Target, the DUF3562 domain-containing protein from Burkholderia (possibly one domain of it): MHQDTLFDSLLAAARRRSITEGEVMHMLDDEIARLADGARIHDYLRVIAIRRVRERIVSHARAADEAHARRPGAR
Starting binder, a nanobody, numbered sequentially along the chain: QVQLQESGGGLVQAGGSLRLSCVASGRLSRYNAMVWFRQAPGKERKFVAAIYLEKINYAESVKGRFTISRDNAKNTVHLQMNSLKPEDTAVYYCHSSRIALGLHYWGKGTQVTVSS

Predicted starting complex, target first:
């Protein structure tokens, strides 16, 4: 029996940035709307959208971490 | 669980028109994609038309002849089929997808038969 591991990973990343489930769903809805050419709906659109939203969230976290790490003389 | 119920199918002569309706039990979000598919005997189910938010898409074979429309207040989607051809003969299925949640619902289908 398998869980929706990809979606759970997205929610975990979002919670680390204090992004609510409601905000995640909105981000997913937006990405799905962007990926849908016209109203072409494919079973795979959800998977693609989850991956893109997660990478966006993770990428912002890495950028913030790197900027923080460059601070001189941190205590 | 949402149930979808199609109606409006039947037997019609080539060149004629039919209007299919799909009514959902319960309330659908505006983020539900609503799609019509059709399946001819022995063939795989094929896309016909979809409406998602403000976006509409048609299979090339029905463009200009079929029109999809949606009434969110009545939880209803319609497919107006004009200039029907024998090639349009199929069971027509209504499908709803709340894509972000991975939820999918199918109707039982309605038969459309176009005679020459």

The structures and binding effects described here are plausible, but all of them are computed; none has been measured.

## Step 1: L101D

Is L101D, a replacement in the binder's CDR3, expected to be affinity-enhancing or affinity-reducing?

Prediction: Expected to be reducing, by a clear margin. In the starting design, which is the first running best, L101 packs against the target's M25. With D101 the model no longer settles on a reliable placement, so no new contact can be read. A likely reason is that a charged side chain is a poor partner for greasy M25. L101 stays.

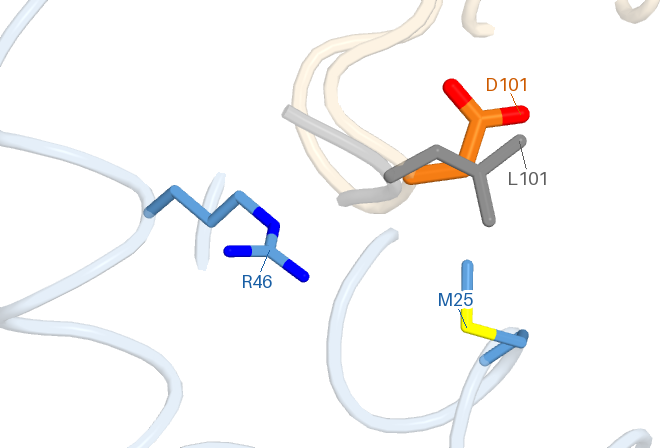
Close-up of L101D, with the old side chain in gray, the new one in orange and the target's M25 and R46 in blue. Dashes in these pictures mark polar contacts in a single prediction; the text counts only contacts that most of the models share.

## Step 2: Y31T + I51L

Could Y31T in CDR1 plus I51L in CDR2 cost the binder some of its grip on the target?

Prediction: Yes, the grip is expected to loosen, and by a lot. Y31 packs on the target's D29, while I51 only grazes A39. Neither T31 nor L51 has a dependable modelled position on the target. Threonine is much smaller than tyrosine and would probably cover less of D29, but the two replacements were made together and their effects cannot be separated. The running best is unchanged.

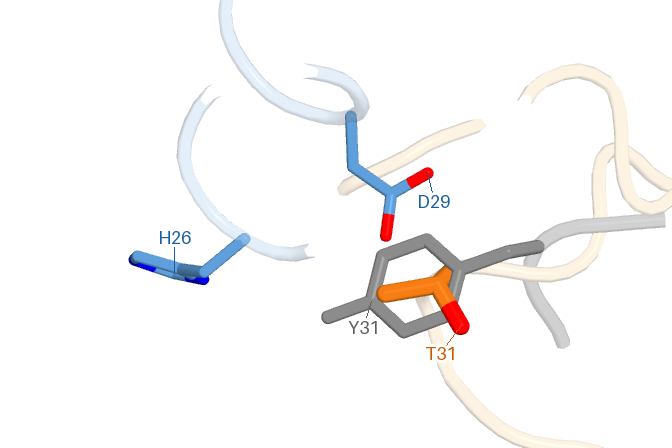
Close-up of Y31T, with the target's H26 and D29.

## Step 3: Y31L + Y52H

Does Y31L + Y52H, one replacement in CDR1 and one in CDR2, give this binder better affinity for the target than the running best has?

Prediction: No, much poorer affinity is expected. Y31 sits on the target's D29, and Y52 covers I32, A33 and I41. After the double replacement the modelled complex is too uncertain to show what L31 or H52 would touch. Histidine is smaller and more polar than tyrosine, which may suit that mostly greasy patch less well. Which replacement does the harm remains open, and both are dropped.

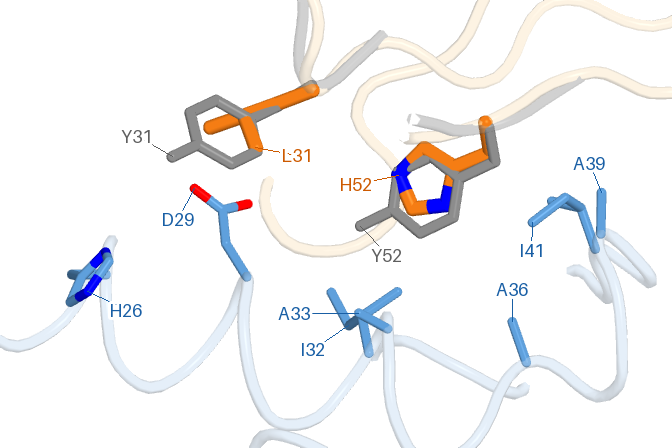
Close-up of Y31L and Y52H, laid onto the earlier design's pose, with the target's H26, D29, I32, A33, A36, A39 and I41.

## Step 4: L101P

What is the expected affinity change for the L101P variant, altered in CDR3?

Prediction: A large decrease. The contact at stake is again L101 against the target's M25, and the model finds no trustworthy placement for P101. Proline is uncharged, so charge cannot be the explanation here; its smaller, more rigid side chain may simply fill the space by M25 less well. Leucine remains in the running best.

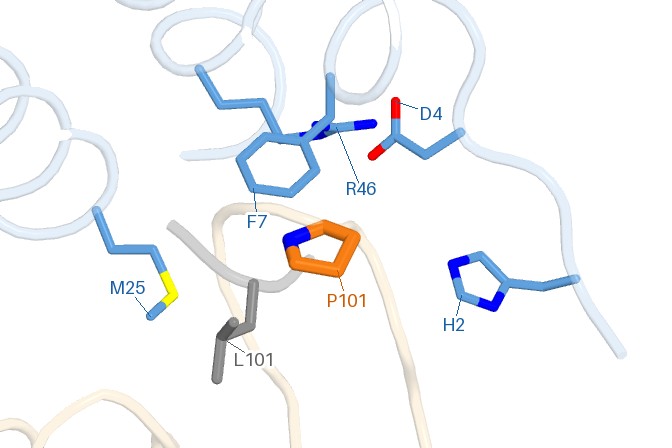
Close-up of L101P, with the target's H2, D4, F7, M25 and R46.

## Step 5: I99D

Is I99D, in CDR3, expected to be affinity-enhancing or affinity-reducing?

Prediction: Expected to be strongly reducing. The side chain of I99 packs on the target's I32 and I41, and its backbone hydrogen-bonds to R46. For D99, none of these contacts can be confirmed in the model. The probable cause is a negative charge placed against two greasy isoleucines. I99 is kept.

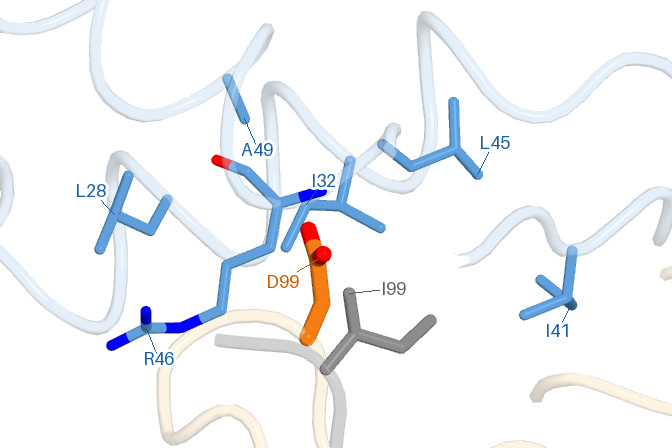
Close-up of I99D, laid onto the earlier design's pose, with the target's L28, I32, I41, L45, R46 and A49.

## Step 6: K55Y + I99F

Could K55Y in CDR2 plus I99F in CDR3 cost the binder some of its grip on the target?

Prediction: Yes, the grip is expected to loosen greatly. The side chain of K55 hydrogen-bonds to the backbone of the target's A33 and packs on G38 and A39; I99 covers I32 and I41. The model gives no firm position for Y55 or F99. Phenylalanine is still greasy, so polarity does not explain a problem at 99, and the contacts do not show which replacement matters more. The running best stands.

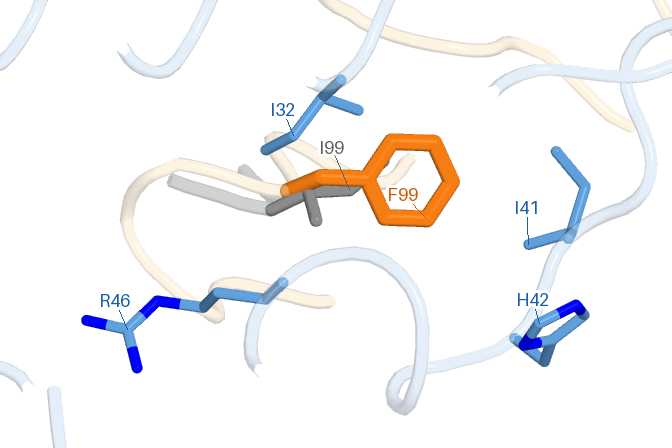
Close-up of I99F, with the target's I32, I41, H42 and R46.

## Step 7: I99W + G102D

Does I99W + G102D, both in CDR3, give this binder better affinity for the target than the running best has?

Prediction: No, far poorer affinity is expected. I99 packs on the target's I32 and I41, while G102 makes only slight contact with R46. Neither new residue can be placed with any certainty. Tryptophan is much larger than isoleucine and may not fit the same space. An acidic residue near R46 looks reasonable on charge alone, yet this pair offers no support for it. Neither replacement is carried forward.

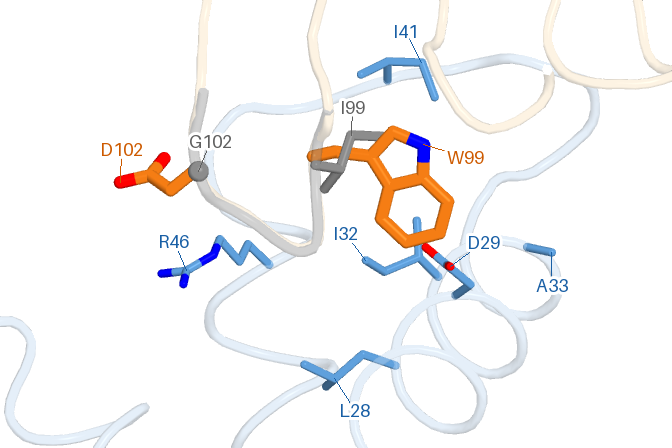
Close-up of I99W and G102D, laid onto the earlier design's pose, with the target's L28, D29, I32, A33, I41 and R46.

## Step 8: Y52A + N57L

What is the expected affinity change for the Y52A + N57L variant, altered twice in CDR2?

Prediction: A large decrease. Y52 covers the target's I32, A33 and I41, and N57 packs on A39. The contacts of A52 and L57 cannot be read from the uncertain model. Alanine removes most of tyrosine's surface, a plausible loss, though N57L may contribute as well. Y52 and N57 both stay.

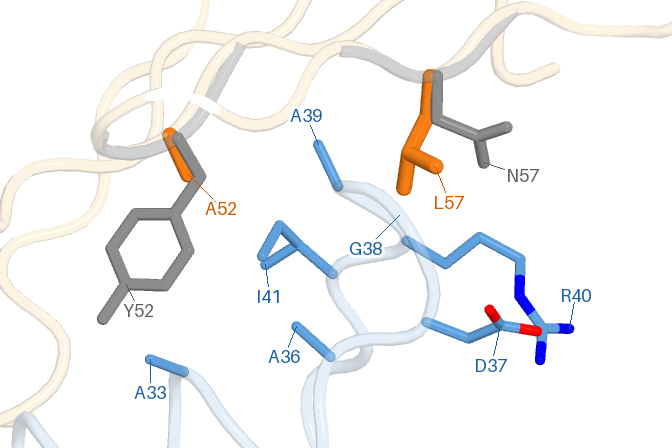
Close-up of Y52A and N57L, laid onto the earlier design's pose, with the target's A33, A36, D37, G38, A39, R40 and I41.

## Step 9: Y31D + L101I

Is Y31D + L101I, which joins CDR1 and CDR3 replacements, expected to be affinity-enhancing or affinity-reducing?

Prediction: Expected to be strongly reducing. Y31 rests on the target's D29 and L101 on M25; the variant has no secure modelled placement. Like charges repel, so D31 facing D29 is a likely fault. L101I is a milder change, but its own effect is hidden by the pairing. The running best does not change.

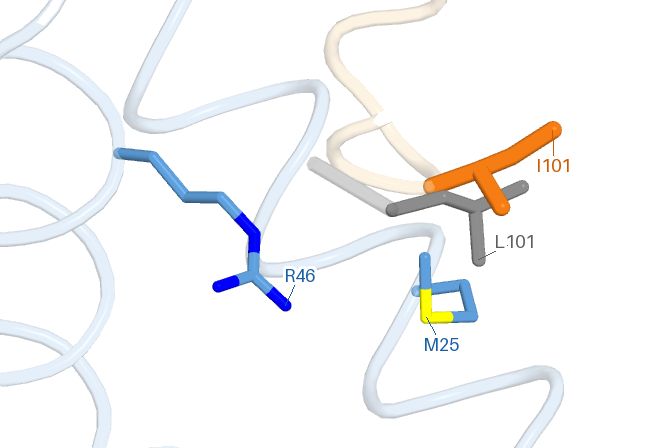
Close-up of L101I, laid onto the earlier design's pose, with the target's M25 and R46.

## Step 10: Y52I + L101G

Could Y52I in CDR2 plus L101G in CDR3 cost the binder some of its grip on the target?

Prediction: Yes, a severe loosening is expected. Y52 packs on the target's I32, A33 and I41, and L101 on M25. The model cannot say where I52 and G101 would sit. Glycine has no side chain to offer M25, which probably hurts, but the part played by Y52I is unknown. Both original residues remain.

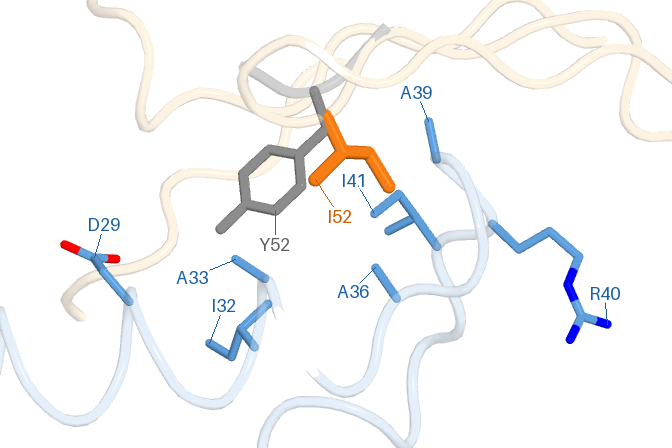
Close-up of Y52I, laid onto the earlier design's pose, with the target's D29, I32, A33, A36, A39, R40 and I41.

## Step 11: I56G + N57V

Does I56G + N57V, a neighboring pair in CDR2, give this binder better affinity for the target than the running best has?

Prediction: No, far poorer affinity is expected. I56 has only a marginal contact with the target's A39, whereas N57 packs on it. The modelled position of the variant is unreliable. Valine gives up asparagine's polar group, which may matter beside exposed backbone, but the old contacts alone do not account for so large a drop. The pair is set aside.

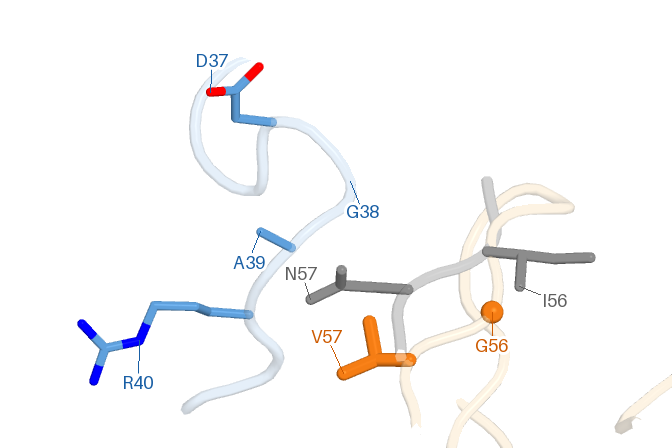
Close-up of I56G and N57V, with the target's D37, G38, A39 and R40.

## Step 12: I51W + R98Y

What is the expected affinity change for the I51W + R98Y variant, altered in CDR2 and CDR3?

Prediction: A large decrease. R98 forms a salt bridge with the target's D29, while I51 hardly meets A39. No firm contacts emerge for W51 or Y98. Tyrosine carries no positive charge, so it cannot replace the salt bridge; that is a likely part of the loss, with the bulk of W51 a possible second part. R98 and I51 are retained.

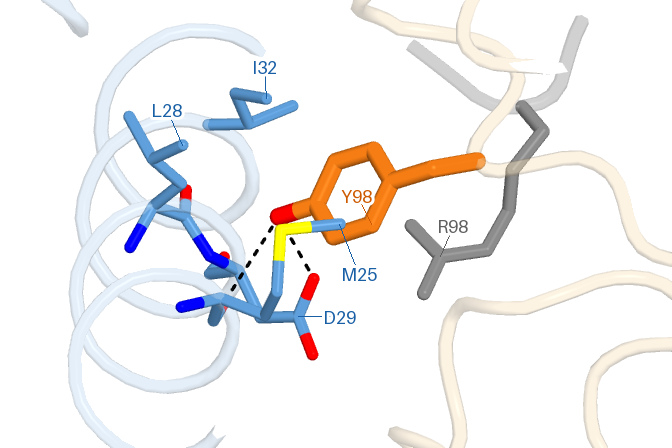
Close-up of R98Y, with the target's M25, L28, D29 and I32.

## Step 13: A100F

Is A100F, in CDR3, expected to be affinity-enhancing or affinity-reducing?

Prediction: Expected to be strongly reducing. A100 packs on the target's L28, and its backbone hydrogen-bonds to R46. F100 has no dependable placement. Since phenylalanine is greasy enough for L28, size is the likelier problem: the small alanine probably leaves no room for a large ring. This is a single replacement, so the predicted loss belongs to it alone. A100 stays.

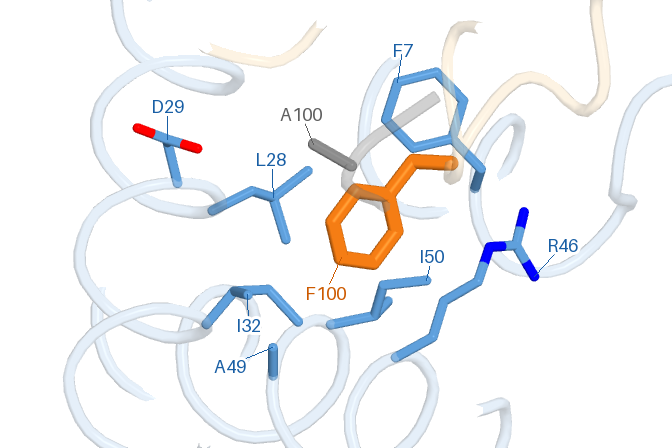
Close-up of A100F, with the target's F7, L28, D29, I32, R46, A49 and I50.

## Step 14: Y31M + R98Q

Could Y31M in CDR1 plus R98Q in CDR3 cost the binder some of its grip on the target?

Prediction: Yes, the grip is expected to weaken greatly. Both original residues meet the target's D29, Y31 by packing and R98 through a salt bridge. The model does not place M31 or Q98 convincingly. Glutamine is polar but uncharged, so the salt bridge cannot form, a probable contributor that the pairing leaves unproven. The running best is kept.

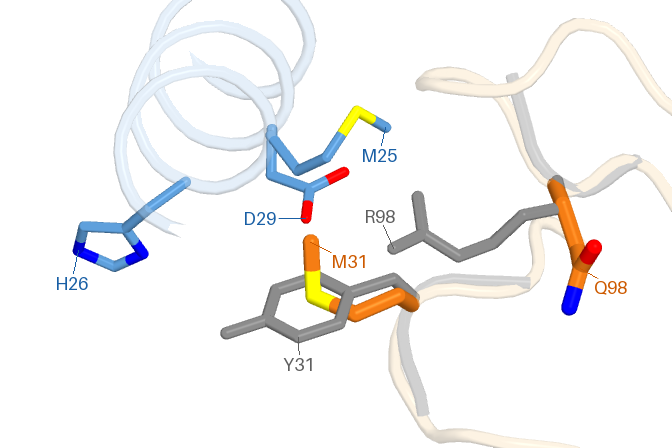
Close-up of Y31M and R98Q, laid onto the earlier design's pose, with the target's M25, H26 and D29.

## Step 15: I56F + N57D

Does I56F + N57D, again a neighboring pair in CDR2, give this binder better affinity for the target than the running best has?

Prediction: Yes, much better affinity is expected. F56 still only brushes the target's A39, as I56 did. D57 keeps N57's packing on A39, and its side chain gains hydrogen bonds to the backbone of A39 and R40. Elsewhere, Y31 gains a hydrogen bond to D30, F47 now packs on R40, and the side chain of Y52 hydrogen-bonds to the backbone of A33. The new contacts point toward D57, whose negative charge may also suit a site beside R40, but F56 was never tested apart from it. Both replacements enter the running best.

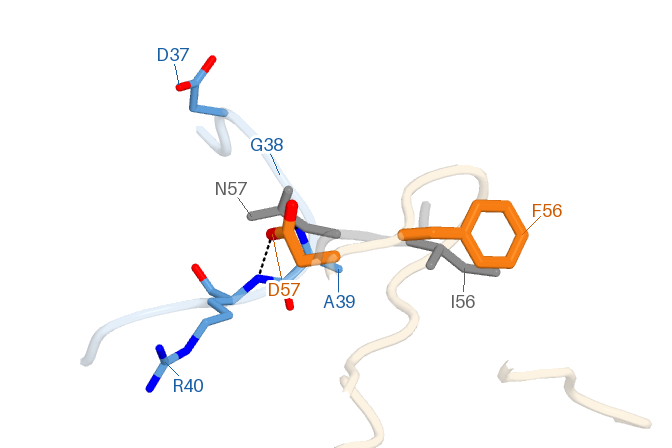
Close-up of I56F and N57D, with the target's D37, G38, A39 and R40.

## Step 16: I99W + L101Y

What is the expected affinity change for the I99W + L101Y variant, altered twice in CDR3?

Prediction: A large decrease. In the updated running best, I99 packs on the target's I32, I41, D43 and R46 and keeps its backbone hydrogen bond to R46; L101 packs on M25. The positions of W99 and Y101 cannot be trusted. The size of W99 is a plausible obstacle, but the pair leaves Y101 unjudged. The running best keeps I99 and L101.

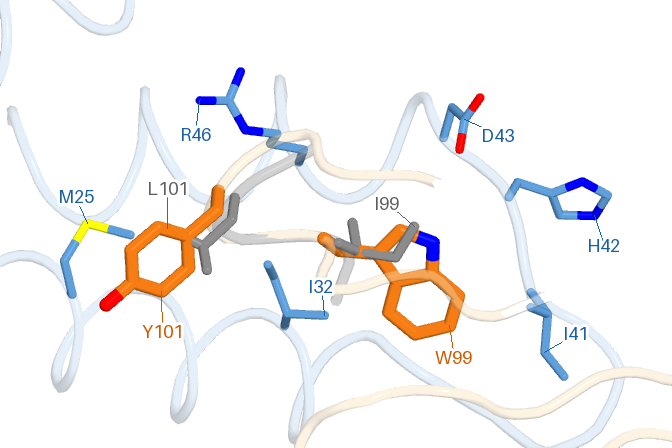
Close-up of I99W and L101Y, with the target's M25, I32, I41, H42, D43 and R46.

## Step 17: A33S + G102Q

Is A33S + G102Q, with the first replacement in the binder's CDR1 and the second in CDR3, expected to be affinity-enhancing or affinity-reducing?

Prediction: Expected to be enhancing, by a clear margin. The binder's A33 has only slight contact with the target's A39 and I41; the side chain of S33 hydrogen-bonds to the backbone of A39 and packs on I41. G102 just reaches R46, while Q102 packs on it. Serine probably helps by adding a polar group at little cost in size, and glutamine by adding a side chain where there was none. Their shares cannot be divided. Both join the running best.

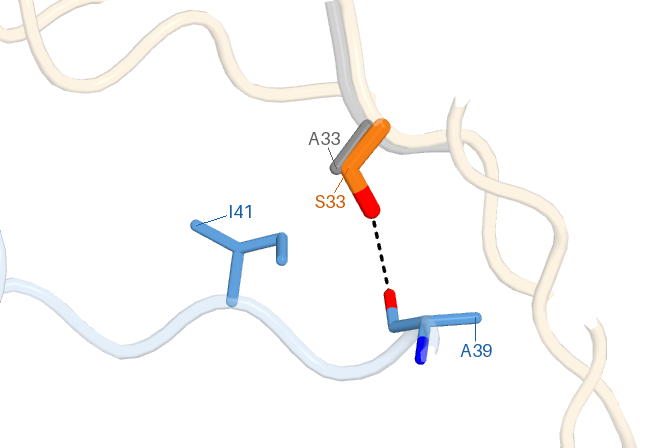
Close-up of A33S, with the target's A39 and I41.

## Step 18: L101W

Could L101W, in CDR3, cost the binder some of its grip on the target?

Prediction: No, the grip is expected to tighten, by a clear margin. L101 packs on the target's M25, and so does W101, so the listed contact is the same. The likely gain is in its extent, because tryptophan offers a larger, aromatic, still greasy surface to M25. The replacement stands alone, so the predicted improvement is its own, and W101 is carried forward.

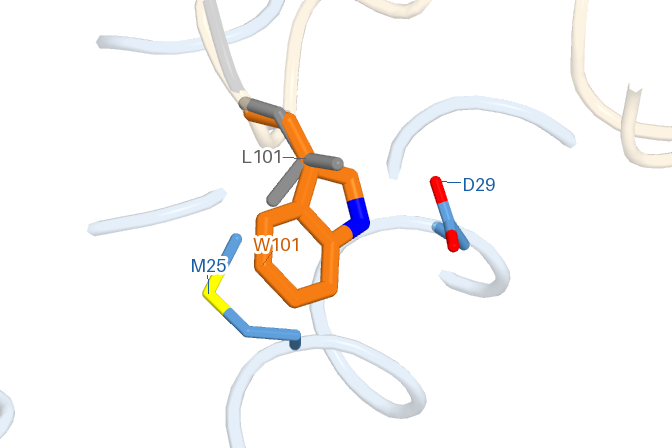
Close-up of L101W, with the target's M25 and D29.

## What does this target want from a binder?

The overall best is the design left after L101W. It carries A33S, I56F, N57D, L101W and G102Q, and is predicted to bind far better than the starting binder: QVQLQESGGGLVQAGGSLRLSCVASGRLSRYNSMVWFRQAPGKERKFVAAIYLEKFDYAESVKGRFTISRDNAKNTVHLQMNSLKPEDTAVYYCHSSRIAWQLHYWGKGTQVTVSS

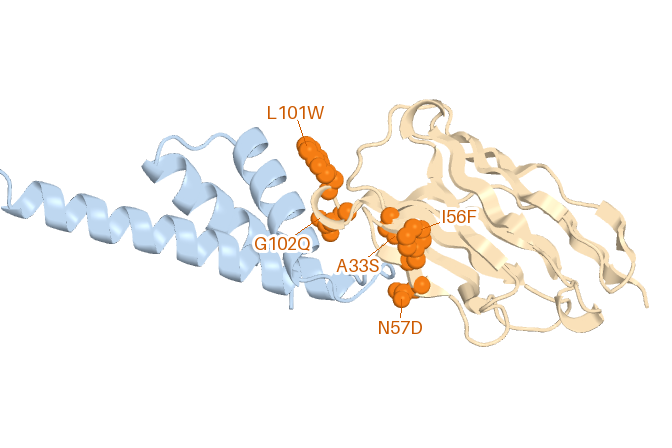
The whole final complex, with the target in pale blue, the binder in pale orange and the side chains that differ from the start as orange spheres.

The predictions favor a greasy CDR3 tip flanked by polar contacts. Position 101 wants a large, greasy side chain against the target's M25: tryptophan is favored over leucine, while aspartate and proline each lose when tried alone. Position 99 suits isoleucine, set among I32, I41, L45 and R46. Aspartate alone fails there; phenylalanine and tryptophan fail only in pairs, so their case is less certain. Position 100 should stay small beside L28, since phenylalanine alone is predicted to be costly.

Around that tip, R98 offers a positive charge to D29, and Y31 reaches D29 and D30. Y52 covers A33, A36, A39 and I41, and K55 hydrogen-bonds to the backbone of A33 and A36. Every replacement tried at these four positions lost, but always with a partner, so keeping the originals is the cautious reading rather than a proven need.

Small polar side chains appear to suit the target's loop. S33 and D57 both hydrogen-bond to its backbone, at A39 and at A39 and R40 respectively, and Q102 meets R46. Each arrived in a pair, so its separate worth is unsettled. Greasy leucine or valine at 57 came with large predicted losses, also in pairs.

What to avoid, then, is charge against the greasy patch, bulk at position 100, and proline at 101.